Mutants of a minibinder against dTDP-fucosamine acetyltransferase

The target is bacterial dTDP-fucosamine acetyltransferase.

Target sequence: MLVRVAQSTDIEMMFDIRTSVTENHQSREEIAELGITPESIAATLATDCCAWIAELAGQSVGFAIANATEATIFGIFVLPKFEGQGAGRALMQAAETWLWSQGLDEIWLLTGNDPSLRAYGFYQHLDWLLTEVVAEGEYAGEAKFTKRRQPCELAS

Starting binder sequence: MRELVEALYRELISRFGPRMAFYIVLAAARVREAARRGEEIDVLEEFSEEFPDEFKDLIREFARRHPGITIEELLIELARVLSYYFRKTFGQ

Predicted complex (target, then binder):
């Protein structure tokens, strides 16, 4: 499993990965209606974010996106047929390491508030702590997980 | 206010196309840069060729009707709506 920093040329592949699933499928046209295009993603990544691509045997199987200004990981996606092979863990490790390198002491993420979902247990297994269910605003009803930078990482 | 800004965002994208999201991100970044340098900015004038006149009118009208938000703050909030949709589209 290889993880690398995404470049602007990888944005097309991120769209290909996202639009290739049949469950919860969205077309490029549907995504564009939200203002999500290669151009707007490239601009967003250039201002506040970093993204990573996971590769298995030369194939891109997932990606993650983090925002340092907001101290968050807002996107992690692994193709369903490649789940359980360590891509998600490797992507999270890259995103967390990068966020710590930006000088942050605490980071957060949001996920669906359903303890039976694989994502919920996944974050707990990576030492993320459920700290609230968001009460109001654009993310109302989502489960908020947080993680603090570990002392050994600070000493390193 | 968040619901009102989101509704404006959707109207802007629907009427003027998804390329407006790209310009919203650039404009918001410019507003943040100006703030860090302590500079005043007329962001709609700076992006006058990128934003259609009707787009700019909608922005000005929204700010006029909601005196608690400046045009500069509104562009930042519109960029945050894009970031929210970005997260929903590319997150799990």
């Amino acid at each position: 499993m290889l993880v690398r920093v995404a470049q602007s040329t990888d944005i097309e592949m991120m769209f290909d990965i996202r639009t290739s699933v049949t469950e919860n499928h969205q077309s490029r046209e549907e995504i564009a209606e939200l203002g999500i295009t290669p151009e707007s993603i490239a601009a967003t990544l250039a201002t506040d974010c970093c993204a990573w691509i996971a590769e298995l045997a030369g194939q891109s199987v997932g990606f993650a996106i983090a925002n340092a200004t907001e101290a968050t990981i807002f996107g992690i996606f692994v193709l369903p047929k490649f789940e359980g092979q360590g891509a998600g863990r490797a992507l999270m490790q890259a995103a967390e390491t990068w966020l710590w390198s930006q000088g942050l002491d605490e980071i957060w993420l949001l996920t669906g508030n359903d303890p039976s979902l694989r994502a919920y247990g996944f974050y707990q297994h990576l030492d993320w702590l459920l700290t609230e269910v968001v009460a109001e605003g654009e993310y109302a009803g989502e489960a908020k997980f947080t993680k603090r930078r570990q002392p050994c990482e600070l000493a390193s | 206010m968040r619901e009102l800004v989101e509704a404006l965002y959707r109207e802007l994208i629907s009427r003027f196309g998804p390329r407006m999201a790209f310009y919203i991100v650039l404009a918001a970044a410019r507003v943040r840069e100006a703030a860090r340098r302590g500079e005043e900015i007329d962001v709609l004038e700076e992006f006058s060729e990128e934003f259609p006149d009707e787009f700019k009118d909608l922005i000005r009208e929204f700010a006029r009707r909601h005196p608690g938000i400046t045009i500069e703050e509104l562009l930042i909030e519109l960029a945050r709506v894009l970031s929210y949709y970005f997260r929903k589209t590319f997150g799990q």

However plausible they seem, the structures and binding effects described here are computed predictions, not measurements.

1. With Y9E+R32L in the starting binder, affinity for the target is predicted to fall sharply. Binder Y9 originally rests against target L34 and hydrogen-bonds to its backbone, while binder R32 has no lasting contact. The mutant cannot be placed reliably on the target, so its new contacts are unknown. Trading an aromatic ring for a charge beside a leucine is a plausible cost, but the two mutations cannot be judged separately. The starting binder remains the running best.

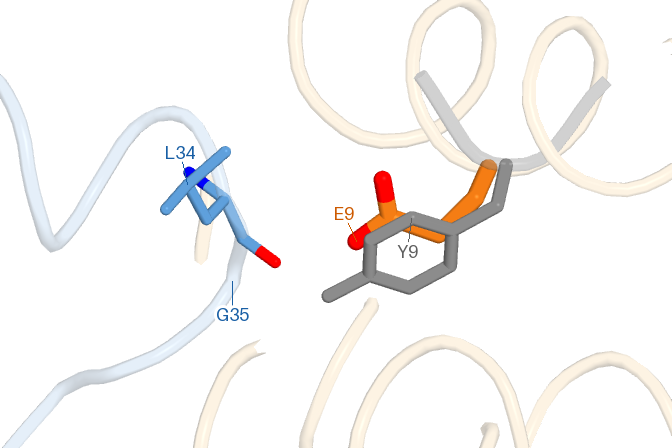
Binder mutation Y9E is shown with the old side chain in gray, the new one in orange, and target L34 and G35 in blue. Here and below, any dashes link polar atoms that lie close in one sampled model; a bond that most other predictions lack is treated as absent in the text.

2. Note that F86L+F90M is expected to strengthen the complex greatly. Both positions lie in binder helix 5. F86 contacts target I41, I65 and F74, and L86 exchanges I65 for I36. F90 contacts target F15, R18, I36 and F63, and M90 exchanges I36 for M14. Slimmer, more flexible side chains may fit this largely nonpolar surface better than rigid rings, though neither mutation can take the credit alone. Binder R32 also gains a salt bridge to target D48, and the backbone hydrogen bond of binder Q92 moves from target I76 to F74. This mutant becomes the running best, and both mutations are carried forward.

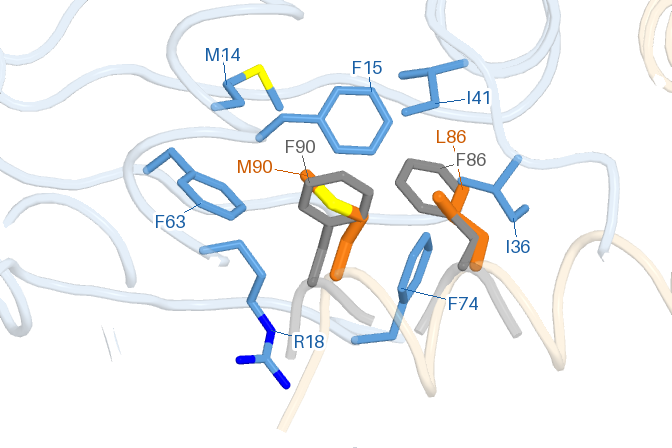
Binder mutations F86L+F90M are shown among target M14, F15, R18, I36, I41, F63 and F74.

3. As a result of R10E+L86F, much of the predicted affinity is lost. In the running best, R10 of helix 1 leans on target L34, a contact that E10 does not maintain. The restored binder F86 keeps target I41 and F74 but meets T44 and I65 in place of I36. The result is consistent with a preference for leucine at position 86, although the charge reversal at position 10 could also be responsible. Neither mutation is kept.

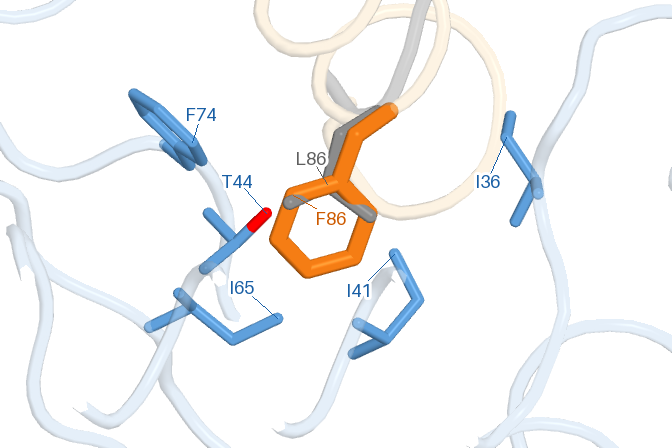
Binder mutation L86F is shown with target I36, I41, T44, I65 and F74.

4. With L86A, computed affinity for the target decreases. Binder L86 spans target I36, I41 and F74, whereas alanine reaches only F74. Because this mutation stands alone, it suggests that position 86 needs enough nonpolar bulk to fill the space beside the target isoleucines. The running best keeps leucine.

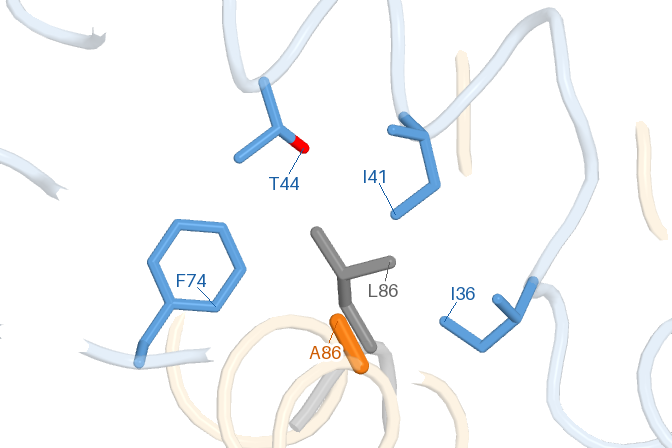
Binder mutation L86A is shown with target I36, I41, T44 and F74.

5. R2M is expected to leave the strength of the complex about unchanged. R2, in binder helix 1, lies against target E138 and forms a salt bridge with it, while methionine finds no stable partner. A new salt bridge appears between binder R19 and target E39. Either this compensates, or the original pair contributes little, as is common for salt bridges exposed to water. The mutation is not adopted.

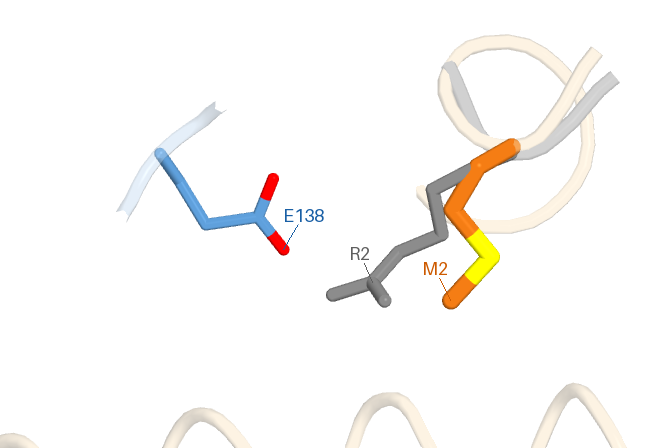
Binder mutation R2M is shown with target E138.

6. As a result of R80N+R87Y, a large loss of affinity is predicted. In binder helix 5, R80 only grazes target E70, and N80 has no persistent contact. Y87 retains the contacts of R87 with target F74 and Y139, adds L110, and hydrogen-bonds to the L110 backbone and to E142. Elsewhere, binder S83 loses its hydrogen bond to target E70. Removing positive charge near these acidic residues may outweigh the new bonds, but the share of each mutation is unknown. The running best stands.

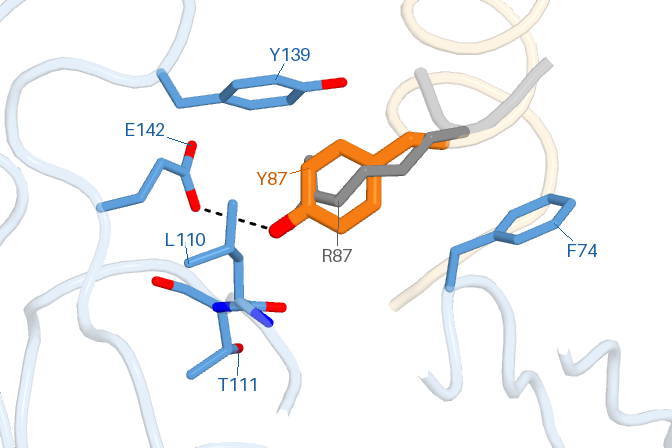
Binder mutation R87Y is shown with target F74, L110, T111, Y139 and E142.

7. With F22I+M90Q, modelled affinity drops steeply. In binder helix 2, F22 touches target E39 and A43, and I22 touches E39 and S40. The change at binder position 90 is more drastic: methionine lies among target M14, F15, R18 and F63, while glutamine keeps only R18. A polar amide is probably a poor match for this nonpolar pocket, though F22I may contribute too. Both mutations are set aside.

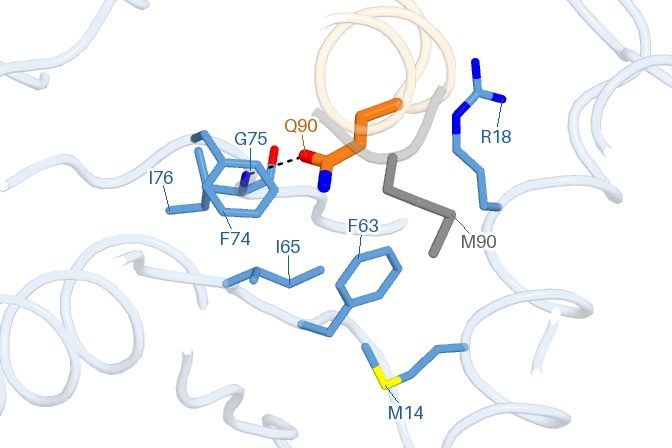
Binder mutation M90Q is shown with target residues including M14, R18, F63 and F74.

8. Note that R32E is expected to weaken the complex severely. R32, in binder helix 2, forms a salt bridge with target D48 and rests against T69. Glutamate loses the bridge and merely brushes T69. The likely explanation is electrostatic, since reversing the charge turns attraction to the target aspartate into repulsion. Arginine stays in the running best.

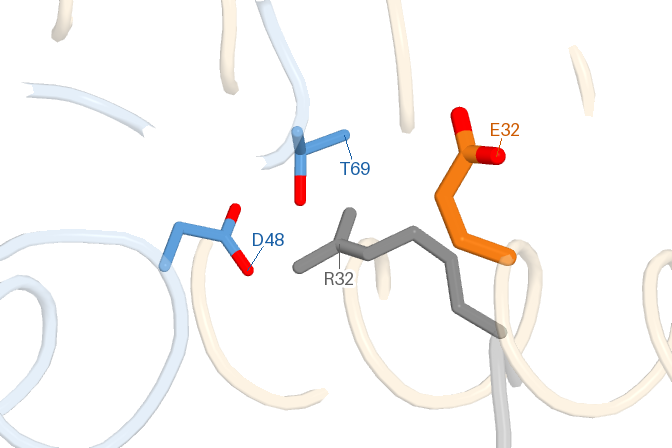
Binder mutation R32E is shown with target D48 and T69.

9. As a result of G91R, affinity toward the target is predicted to decline. G91, in the binder's terminal loop, hydrogen-bonds through its backbone to target R18. Arginine instead bonds to the backbone of target L110 and forms a salt bridge with E142. Meanwhile binder V25, Y85 and M90 lose touch with target T44, I36 and M14, respectively. The new polar contacts may therefore come at the expense of packing elsewhere. Glycine is retained.

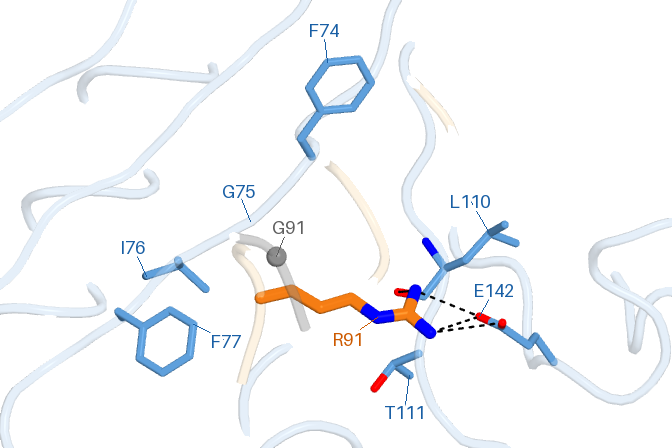
Binder mutation G91R is shown with target residues including F74, F77, L110 and E142.

10. With R87L, predicted affinity falls a long way. Leucine preserves the contacts of binder R87 with target F74 and Y139 and even adds L110, so local packing does not explain the loss. Arginine's charge or its capacity for hydrogen bonding may matter here. So may changes elsewhere, including loss of the hydrogen bond from binder S83 to target E70. The running best is unchanged.

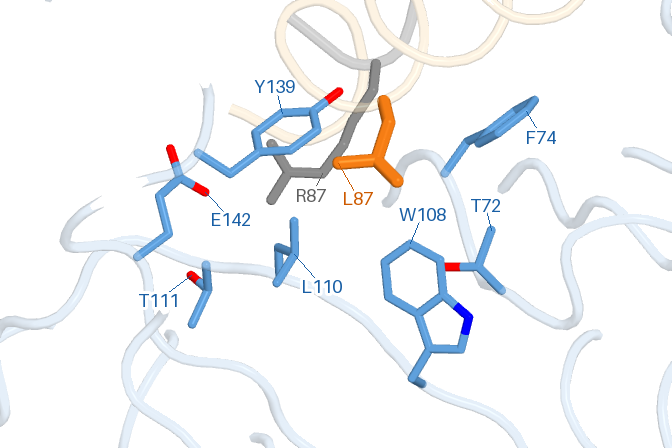
Binder mutation R87L is shown with target residues including T72, F74, W108, L110 and Y139.

11. I13D+R87L is expected to weaken the complex greatly. I13, in binder helix 1, sits against target E33 and G35, whereas aspartate only skims A32, E33 and G35 and brings a negative charge near the glutamate. Binder L87 now keeps target Y139 but loses F74, and contacts along binder helix 2 shift. Since R87L alone already carries a large predicted penalty, the effect of I13D cannot be read from this pair. Neither is kept.

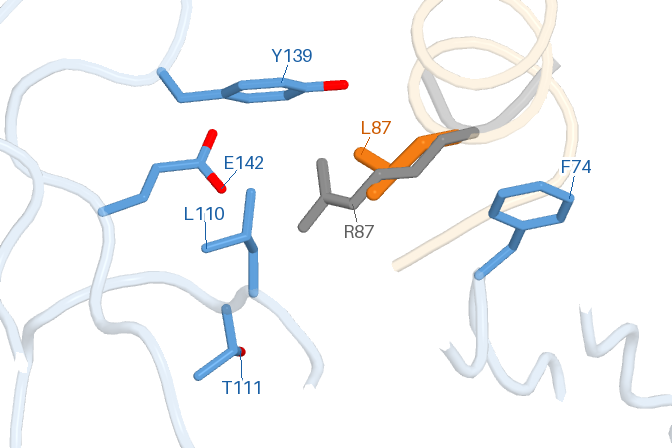
Binder mutation R87L is shown with target F74, L110, T111, Y139 and E142.

12. As a result of G91D, computed affinity is neither appreciably gained nor lost. The backbone hydrogen bond from binder G91 to target R18 disappears, and aspartate makes no lasting contact of its own, so neither glycine nor that bond seems essential. Binder V25 and Y85 lose the same contacts as with G91R, which suggests that the earlier penalty has another source, perhaps the disturbance of neighbouring M90. The running best keeps G91.

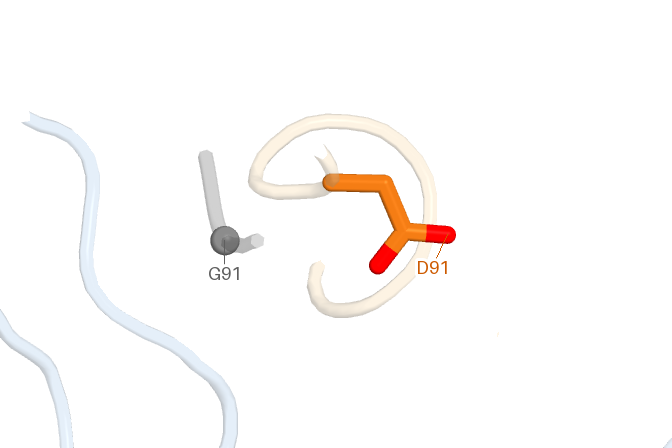
Binder mutation G91D is shown with the old binder laid onto the new pose and no target residue near enough to draw.

13. With L86E, affinity for the target is predicted to decrease sharply. Glutamate still reaches target I36 and I41 and gains a hydrogen bond to T44, but it gives up leucine's contact with F74. The salt bridge from binder R32 to target D48 also breaks. Burying a carboxylate among nonpolar side chains strips away its water, a cost that the hydrogen bond probably cannot repay. Leucine is retained.

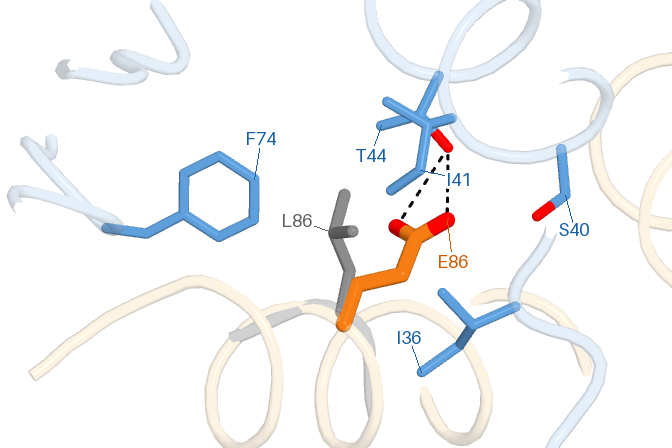
Binder mutation L86E is shown with target I36, S40, I41, T44 and F74.

14. Note that I13L+K88G is expected to weaken the complex. Binder I13 fits against target E33 and G35, while leucine makes only glancing contact with that stretch. K88, in binder helix 5, lies along target Y139 and forms a salt bridge with E142. Glycine loses these contacts, scarcely reaches target R18, and may also destabilize the helix. Either mutation could account for the result, and neither is carried forward.

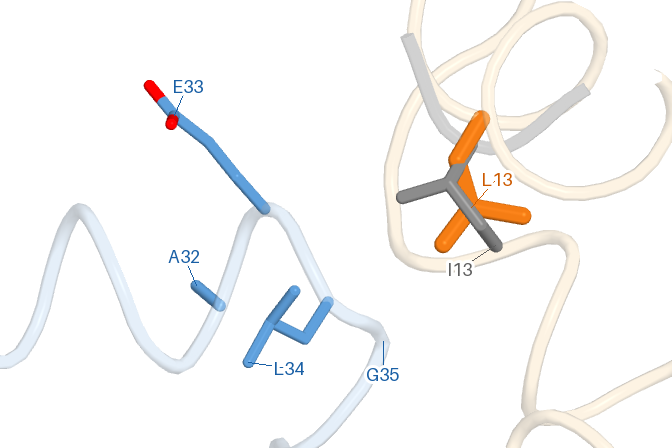
Binder mutation I13L is shown with target A32, E33, L34 and G35.

15. As a result of R19G, a gain in affinity is predicted. R19, in binder helix 2, has only marginal contact with target E39, and glycine has no steady partner. Nothing is gained elsewhere, and binder M90 loses its contact with target F63, so the contacts do not explain the improvement. This mutant becomes the running best, with R19G carried forward alongside F86L+F90M.

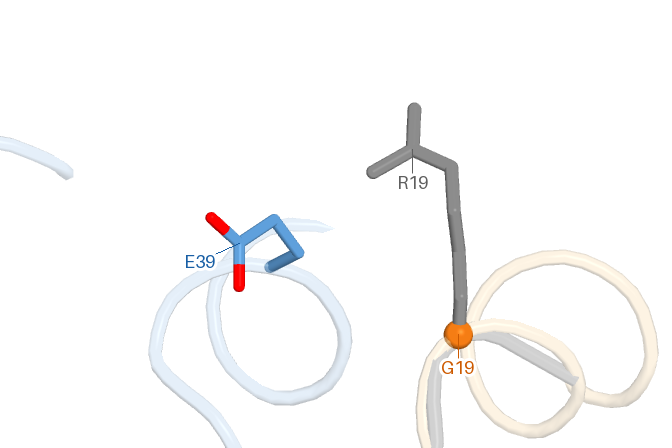
Binder mutation R19G is shown with target E39.

16. With T89E, modelled affinity decreases relative to the new running best. T89, in binder helix 5, touches target I31 and hydrogen-bonds through its backbone to R18. Glutamate keeps I31, adds I36, and bonds to target Q26 instead of R18. Binder V25, Y85 and K88 lose contact with target T44, I36 and Y139, respectively, suggesting that the longer, charged side chain unsettles the wider fit. Threonine stays.

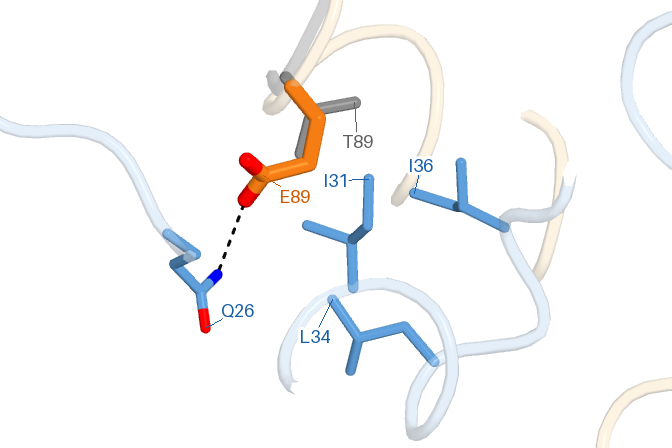
Binder mutation T89E is shown with target Q26, I31, L34 and I36.

17. V25I is expected to leave the complex about as strong as before. V25, in binder helix 2, meets target A43 and T44, and isoleucine extends this patch to S40. The site apparently has room for a slightly larger nonpolar side chain but offers little reward for it. The running best keeps valine.

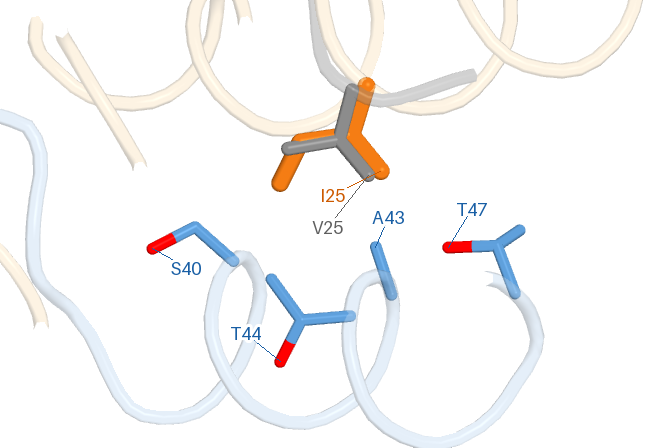
Binder mutation V25I is shown with target S40, A43, T44 and T47.

18. As a result of Y9I+V25L, a great deal of predicted affinity is lost. Binder I9 reproduces neither the packing of tyrosine against target L34 nor its hydrogen bond to that backbone, and binder L82 loses target I36. Binder L25 touches target S40, A43 and T44, just as the tolerated I25 does. Suspicion therefore falls on Y9I, although no mutant tests it alone. Neither mutation is kept.

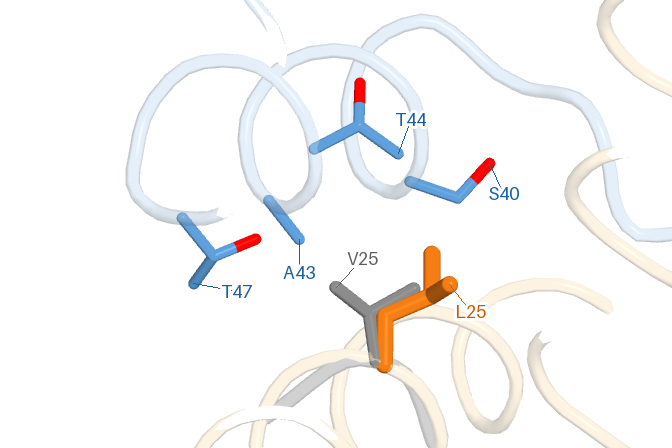
Binder mutation V25L is shown with target S40, A43, T44 and T47.

The best design overall is mutant 15, which carries R19G+F86L+F90M. It is predicted to bind far better than the starting binder, and its interface is modelled with confidence.

Final binder sequence: MRELVEALYRELISRFGPGMAFYIVLAAARVREAARRGEEIDVLEEFSEEFPDEFKDLIREFARRHPGITIEELLIELARVLSYYLRKTMGQ

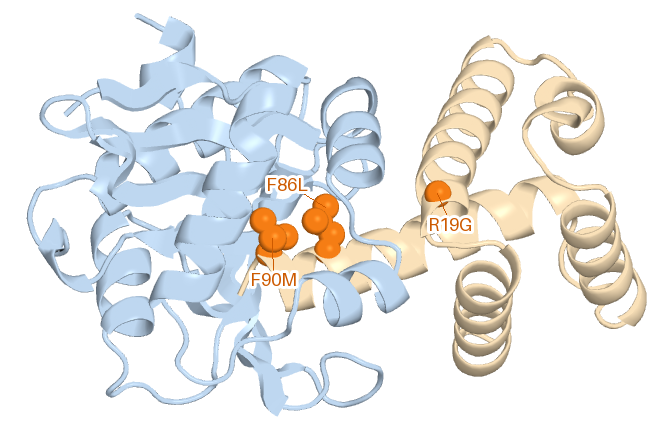
The whole final complex is shown with the target in pale blue, the binder in pale orange, and the mutated residues of R19G+F86L+F90M as orange spheres.

Against this target, the predictions favor an interface centred on binder helix 5. Position 86 is best served by a medium-sized nonpolar side chain, leucine, against target I36, I41 and F74, paired with methionine at position 90 against target M14, F15 and R18. Arginine is favored at binder position 87, where in the final model it hydrogen-bonds to target T72 and Y139 and lies against F74, W108 and L110. Threonine is preferred to glutamate at binder position 89, and helix 2 needs the positive R32 opposite target D48. Evidence from paired mutations also supports keeping binder Y9 against target L34 and binder K88 opposite target E142.

The predictions tolerate the binder mutations R2M, V25I and G91D, and they prefer glycine to arginine at position 19 for no evident structural reason. They disfavor shrinking position 86 to alanine or giving it a negative charge, reversing the charge at 32, replacing R87 with leucine, placing arginine at 91 and, less certainly, making position 90 polar. A new hydrogen bond or salt bridge is not by itself a reason to accept a mutation, particularly when existing packing is lost along the way.